Side-chain preferences of a minibinder against ribosome-binding factor A

A leucine at the end of a β-strand, enclosed by aromatic and polar side chains of the binder, was the most distinctive residue of the site examined on ribosome-binding factor A from Bacillota. The site extended over neighbouring strands and loops to a helix near the target's C-terminus. All structures and outcomes described here were predicted by computation, and none was measured.

The target sequence was: MLSHRGDQAGMKGQRSQRVNSEMQRELSAIIAGPLKNKEPELKGLISVTGADVAPDLKTAKIYVSVLAKNDEDKKQAFAILRENAGFLRHELASVMRMRTVPELTIIEDGSMAYGAHIDQLLDELNRK

The starting design, a helical minibinder of 64 residues, was: SREEEMRILRSRLEQLRDYVRENEGGSEEVMEFMEFIYEEFEESGDPEAFERKLATFARYLLQQ

Structure prediction before any mutation:
């Protein structure tokens, strides 16, 4: 059936997406502030493009895109992010309302859609 | 055409710059990357690679 009635699977999907979105936003802020202060060699503009929390809440895949001036800076950025996954988790624990904060696995996001994606992002920016 | 694609990309770059000037003008790092992207656009003929950089930059700004 194309529509749901009452409490349906769509509400569970919305909560999962809210947790993922909140984690994504909070991690972006932690990386841009506290982590950059802690690690002066962390160069580039870093975007958390997705968060995928495992059903058991023990782990989360954190998808990250880095805008760096060269490949060396980009590789170093991911090395620093991965070395500091524990720091990110601890900072995340202080701002998230979760009983257990998952361990973070940093994954380079190379699968972004192009063209229409940039137009959508520009539209969203102009609405803020 | 390729010329039209590059013109559209330049228009998107200009929109992003205008946004940055109005909203992020005090951030030295953001302004440095804005200049870097302009220089890369002028030297690059690869619109797909450039769009990826624009999207990454725009996404970063959206999350601020």
């Amino acid at each position: 059936m194309l529509s749901h009635r009452g409490d349906q699977a769509g509400m569970k999907g919305q909560r999962s997406q809210r947790v993922n979105s909140e984690m994504q936003r909070e991690l972006s802020a932690i990386i841009a502030g506290p982590l950059k202060n802690k690690e002066p060699e962390l160069k580039g503009l870093i975007s958390v493009t997705g968060a995928d929390v495992a059903p058991d809440l023990k782990t989360a895949k954190i998808y990250v895109s880095v805008l760096a001036k060269n490949d060396e800076d980009k590789k170093q950025a991911f090395a620093i992010l991965r070395e500091n996954a524990g720091f990110l988790r601890h900072e995340l624990a202080s701002v998230m309302r979760m009983r257990t904060v998952p361990e973070l696995t940093i994954i380079e996001d190379g699968s972004m859609a192009y063209g229409a994606h940039i137009d959508q992002l520009l539209d969203e920016l102009n609405r803020k | 055409s390729r010329e039209e694609e590059m013109r559209i990309l330049r228009s998107r770059l200009e929109q992003l710059r205008d946004y940055v000037r109005e909203n992020e003008g005090g951030s030295e790092e953001v302004m440095e990357f804005m200049e870097f992207i302009y220089e890369e656009f002028e030297e690059s003929g690869d619109p797909e690679a450039f769009e990826r950089k624009l999207a990454t930059f725009a996404r970063y700004l959206l999350q601020q």

Each variant was compared with the parent sequence, meaning the best design at that point, and a mutation was carried forward only if it improved on that parent.

Leu54 to Ile altered a residue in the binder's third helix that rested against target Ile118. The mutation appeared inconsequential for predicted binding. The isoleucine only grazed Ile118, which suggested that close packing at this spot contributed little.

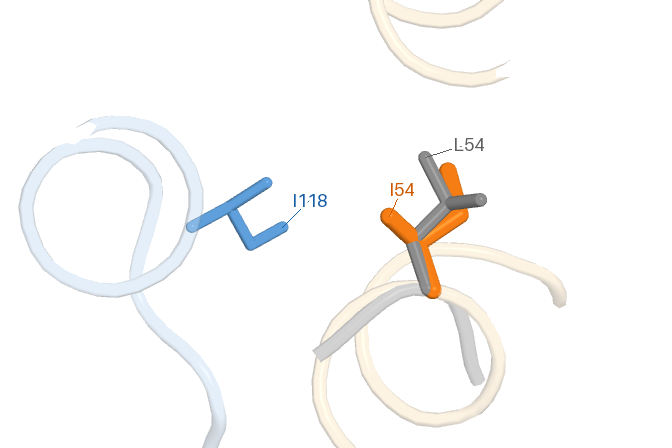
Binder Leu54 to Ile beside target Ile118, with the old side chain in gray, the new one in orange and the target residue in blue. Throughout, dashed lines are the polar contacts of just the one model drawn; the discussion ignores those that don't recur across predictions.

In the second helix, binder Phe36, which lay against target Lys69, was changed to Leu. With this mutation, the binder was predicted to hold the target about as firmly. Leucine kept the contact, so a smaller aliphatic group could apparently stand in for the ring.

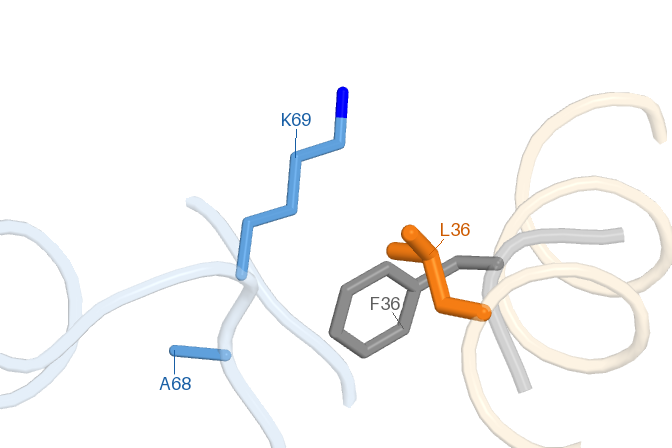
Binder Phe36 to Leu, with target Ala68 and Lys69.

Leu16 to Phe enlarged a residue of the binder's first helix that touched target Leu122. The modelled complex was likely looser than that of the parent sequence. The ring reached target Ile118 and Leu125 as well as Leu122, but its bulk may have fitted poorly between the helices despite the wider contact.

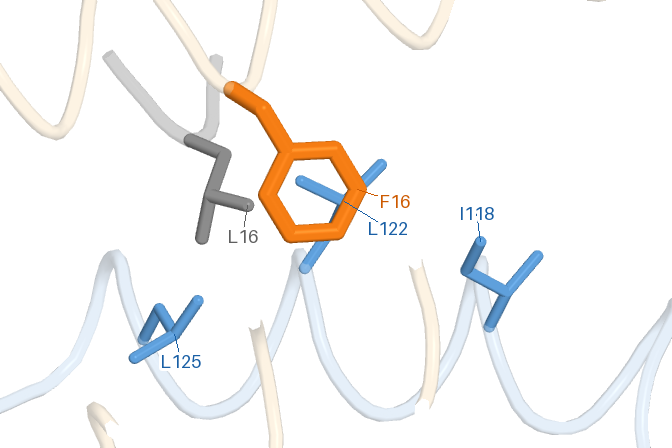
Binder Leu16 to Phe, with target Ile118, Leu122 and Leu125.

Phe33 to Gln replaced a second-helix ring that spanned target Gly44, Leu45, Leu67, Ala68 and Lys69. This variant was expected to bind much like the parent sequence. Glutamine retained Leu45, Leu67 and Ala68, while binder Glu29 gained a hydrogen bond to the backbone of target Gly44 that may have offset the lost packing.

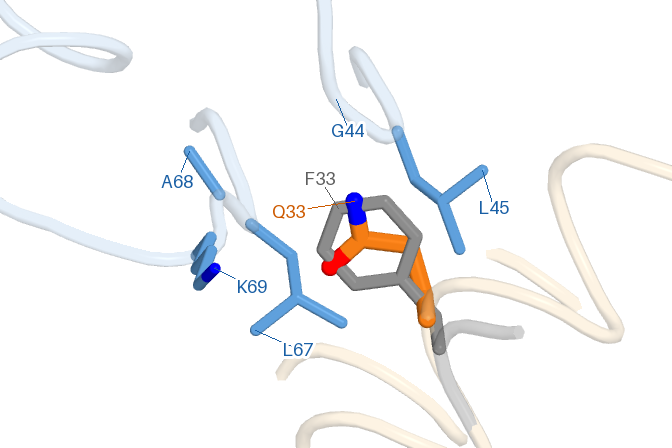
Binder Phe33 to Gln, with target Gly44, Leu45, Leu67, Ala68 and Lys69.

Tyr60 to Lys changed a third-helix residue that leaned on target Leu45 and formed a backbone hydrogen bond to target Ser47. In models of the complex, the variant bound far less favorably than the parent sequence. It could not be placed reliably on the target, so its contacts were unknown. A flexible, charged chain was probably a poor substitute for a ring on this hydrophobic strand surface.

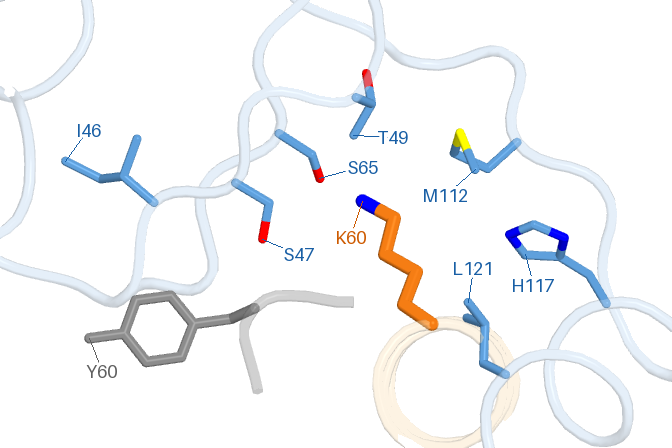
Binder Tyr60 to Lys, superimposed on the parent's pose, with target residues including Ile46, Ser47 and Thr49.

Phe57 to Tyr added a hydroxyl to a third-helix ring seated against target Leu45 and Leu67. The mutation appeared highly detrimental to predicted binding, and no dependable arrangement of the complex emerged. A plausible cause was that the hydroxyl found neither room nor a hydrogen-bonding partner among the leucines.

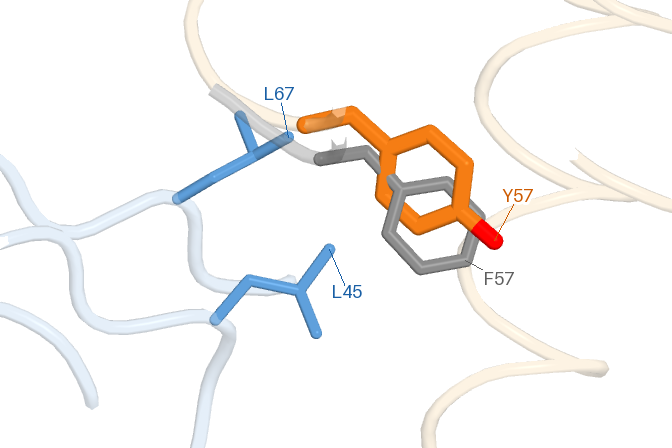
Binder Phe57 to Tyr, with target Leu45 and Leu67.

Ala55 to Gly removed a third-helix methyl group that brushed target Ile118 and Leu121. The binder was computed to hold the target about as firmly as before. Glycine remained in equally faint contact with both, implying that the methyl group added little in this parent.

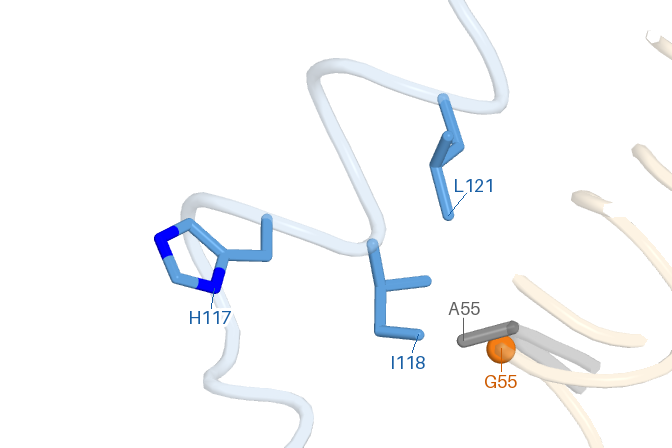
Binder Ala55 to Gly, with target His117, Ile118 and Leu121.

Arg12 to Lys exchanged a first-helix residue that formed a salt bridge with target Asp119 and lay along target Leu122. The predicted complex was likely no different in strength from the parent's. Lysine preserved both interactions and also touched target Ile118, so either long, positive side chain seemed adequate.

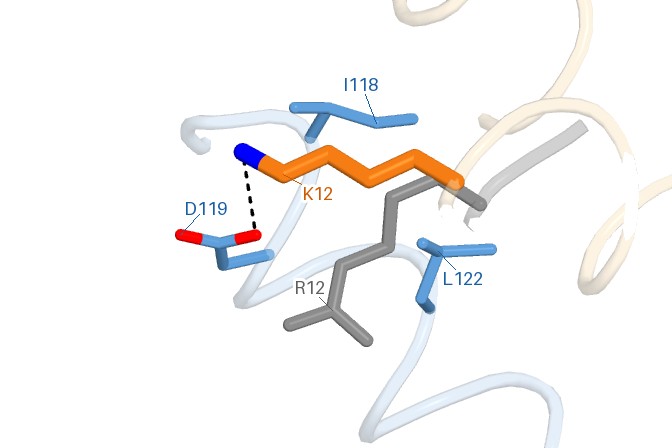
Binder Arg12 to Lys, with target Ile118, Asp119 and Leu122.

Phe36 to Trp enlarged the second-helix ring that contacted target Lys69. This variant was predicted to bind far more tightly, and it became the parent sequence. The indole covered target Leu67 and Ala68 in addition to Lys69. Since leucine had matched phenylalanine while touching only Lys69, the gain probably came from extending over the nonpolar surface where the strand ran into the loop.

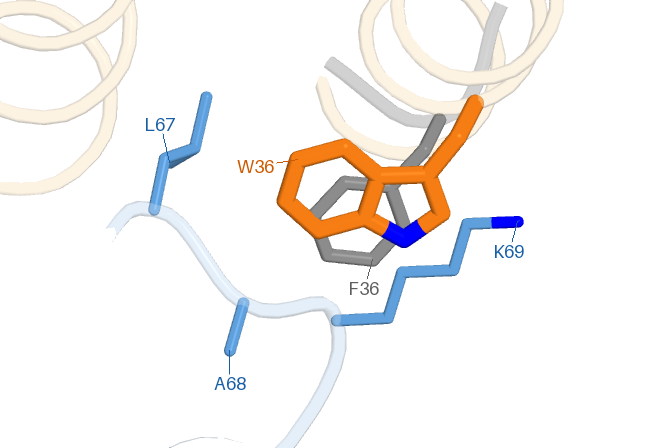
Binder Phe36 to Trp, with target Leu67, Ala68 and Lys69.

Leu62 to Glu altered a third-helix residue that contacted target Glu124, Leu125 and Lys128, with a backbone hydrogen bond to the lysine. In the modelled complex, the variant bound about as favorably as the parent sequence. Glutamate lay against target Leu121 and Leu125, close to the like charge of Glu124, and binder Gln64 lost its own backbone hydrogen bond to Lys128. Exposure to solvent near the chain ends may have softened the repulsion.

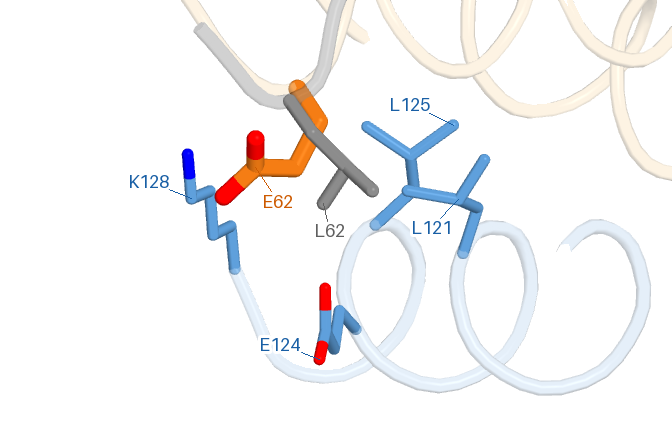
Binder Leu62 to Glu, with target Leu121, Glu124, Leu125 and Lys128.

Phe33 to Met replaced the ring that still bridged target Gly44, Leu45, Leu67, Ala68 and Lys69, now one helical turn from binder Trp36. The mutation appeared detrimental to predicted binding. Methionine gave up Gly44 and Ala68, and the bond from binder Gln64 to target Lys128 was also lost. The flexible chain presumably covered this patch less completely than a flat ring.

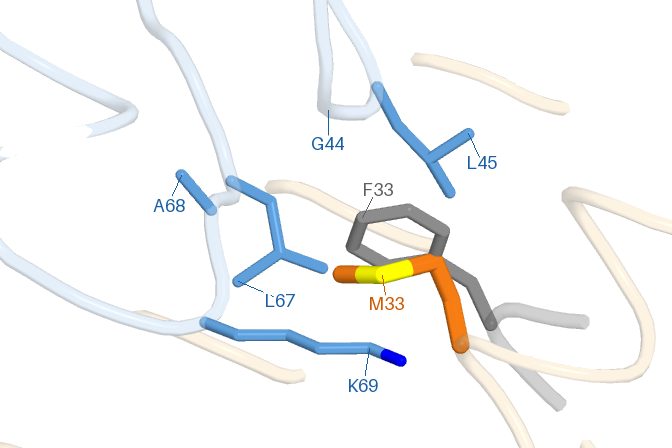
Binder Phe33 to Met, with target Gly44, Leu45, Leu67, Ala68 and Lys69.

Phe33 to Ile put a β-branched side chain on the same patch. With it, the binder was predicted to hold the target less firmly. Isoleucine reached only target Leu45 and Leu67, although binder Glu29 now touched target Gly44. Reduced coverage was again the likely cause. Glutamine might have escaped this penalty through the accompanying Glu29 hydrogen bond, or because it was tested before Trp36 was present.

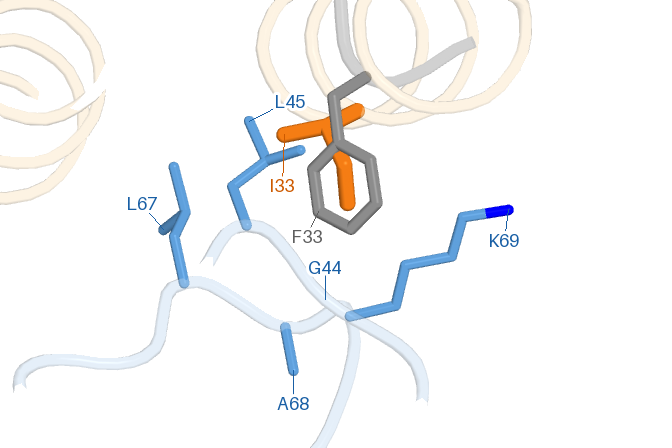
Binder Phe33 to Ile, with target Gly44, Leu45, Leu67, Ala68 and Lys69.

Glu32 to Leu neutralized a second-helix residue that, in this parent, lay alongside target Lys69 and formed a salt bridge with it. The computed complex was likely looser than the parent's. Leucine made no lasting contact with the target, and binder Gln64 again lost its bond to target Lys128. The missing charge pair was the most direct explanation.

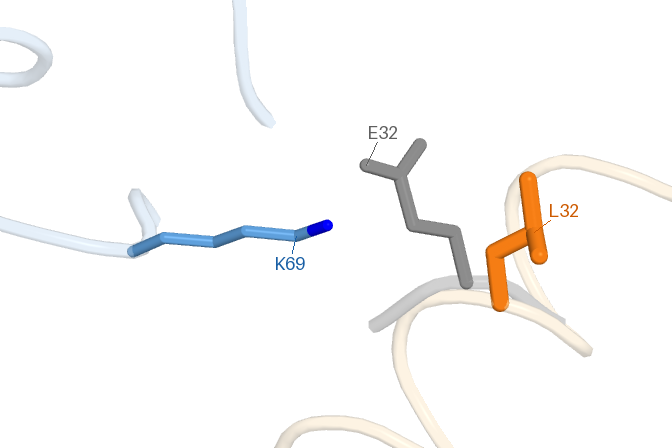
Binder Glu32 to Leu, with target Lys69.

Val30 to Asp changed a second-helix residue that had no persistent contact with the target. The variant was expected to bind far more loosely. Aspartate likewise made no stable contact. Elsewhere, binder Tyr60 left target Ile46, while binder Thr56, Arg59 and Leu62 gained contacts with target Ser65, Ser47 and Leu121, respectively. These shifts did not readily explain so large an effect. Aspartate, being charged and a poor helix former, may have disturbed the binder's own fold.

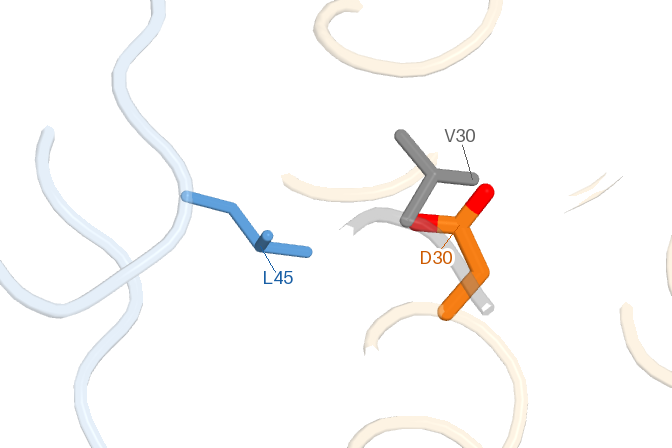
Binder Val30 to Asp, with target Leu45.

Leu61 to Ile moved the branch point of a third-helix side chain that rested on target Leu125. In models of the complex, this variant bound less favorably than the parent sequence. Isoleucine only skimmed target Leu125 and Lys128, and binder Gln64 lost its hydrogen bond to the latter. Leucine, branching farther from the backbone, probably reached the target helix better.

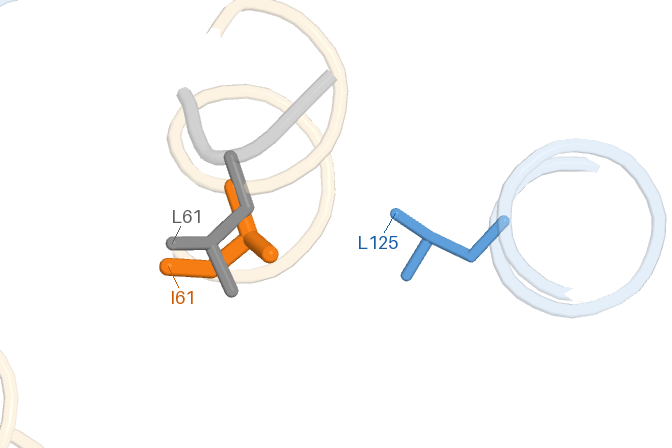
Binder Leu61 to Ile, with target Leu125.

Arg59 to Phe replaced a charged third-helix residue that, in this parent, contacted target Met112. The mutation appeared beneficial to predicted binding and joined Trp36 in the parent sequence. The ring lay against target Ser47, Thr49, Met112 and Leu121, and likely suited the partly nonpolar space between strand and helix better than arginine. Target Ile118 gained contact with binder Ala55 and lost it with binder Glu51. The bond from binder Gln64 to target Lys128 disappeared here too, so its loss alone was unlikely to explain the earlier setbacks.

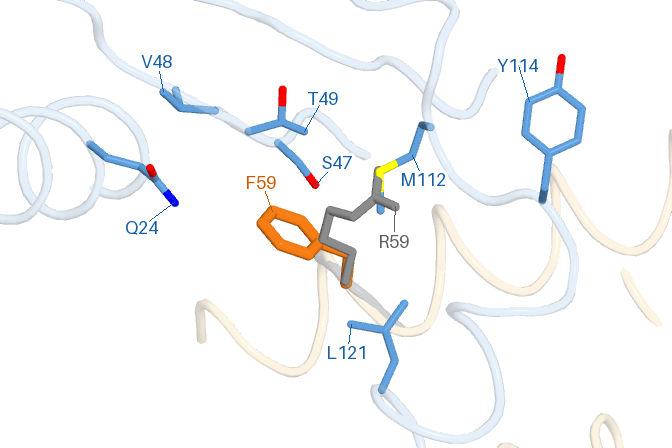
Binder Arg59 to Phe, with target residues including Ser47, Thr49, Met112 and Leu121.

Arg12 to Lys was then applied to the new parent, in which the arginine touched target Ile118 and Leu122 and paired with target Asp119. The binder was predicted to hold the target about as firmly, and arginine stayed. Lysine reproduced all these interactions, again suggesting that the two were interchangeable. Binder Glu51 and Phe59 picked up target Ile118 and Tyr114, respectively, while binder Leu62 lost both its packing and its hydrogen bond with target Lys128.

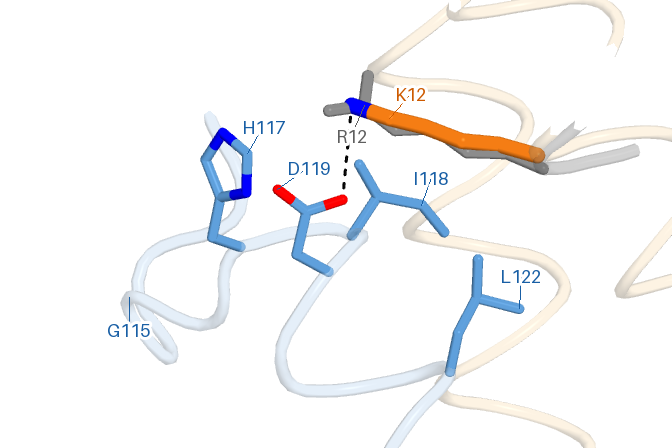
Binder Arg12 to Lys, with target residues including Ile118, Asp119 and Leu122.

Glu32 to Trp placed an aromatic group at the second-helix position that was salt-bridged to target Lys69. The modelled complex was likely looser than that of the parent sequence. Tryptophan still lay against Lys69 but could not pair with its charge. Together with the leucine result, this implied that the negative charge mattered more here than contact alone.

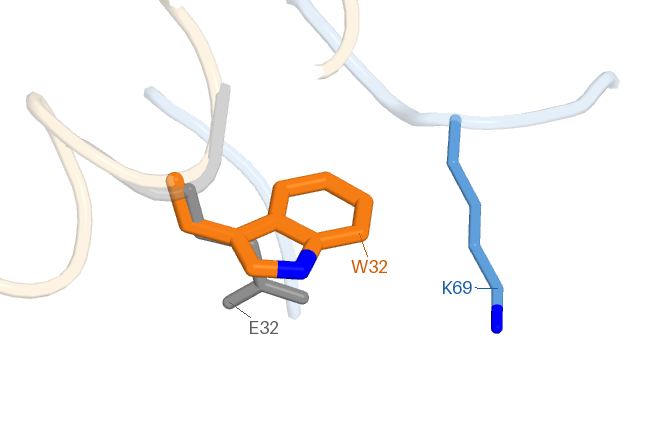
Binder Glu32 to Trp, with target Lys69.

The best design overall carried Phe36 to Trp and Arg59 to Phe. It was predicted to bind far better than the starting design, and its interface was modelled with confidence.

Its sequence was: SREEEMRILRSRLEQLRDYVRENEGGSEEVMEFMEWIYEEFEESGDPEAFERKLATFAFYLLQQ

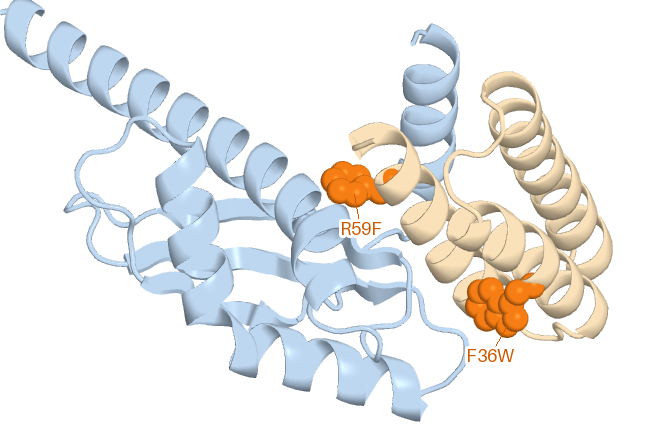
The whole final complex, with the target in pale blue, the binder in pale orange, and binder Trp36 and Phe59 as orange spheres.

Taken together, the predictions favored aromatic coverage of target Leu45, Leu67 and the adjoining loop, supplied by binder Phe33, Trp36, Phe57 and Tyr60, with a further ring at binder position 59 between the target's strand and helix. They favored leucine at binder positions 16 and 61, facing target Leu122 and Leu125, and glutamate at position 32 opposite target Lys69. Arginine and lysine served equally at position 12 opposite target Asp119, and binder positions 54, 55 and 62 tolerated the one substitution tried at each.

The predictions weighed most heavily against a hydroxyl on binder Phe57, lysine in place of Tyr60, and aspartate in place of Val30, even though that valine had no sustained contact with the target. They also disfavored phenylalanine at position 16, isoleucine at 61, uncharged hydrophobic residues at 32 and, with Trp36 present, methionine or isoleucine at 33.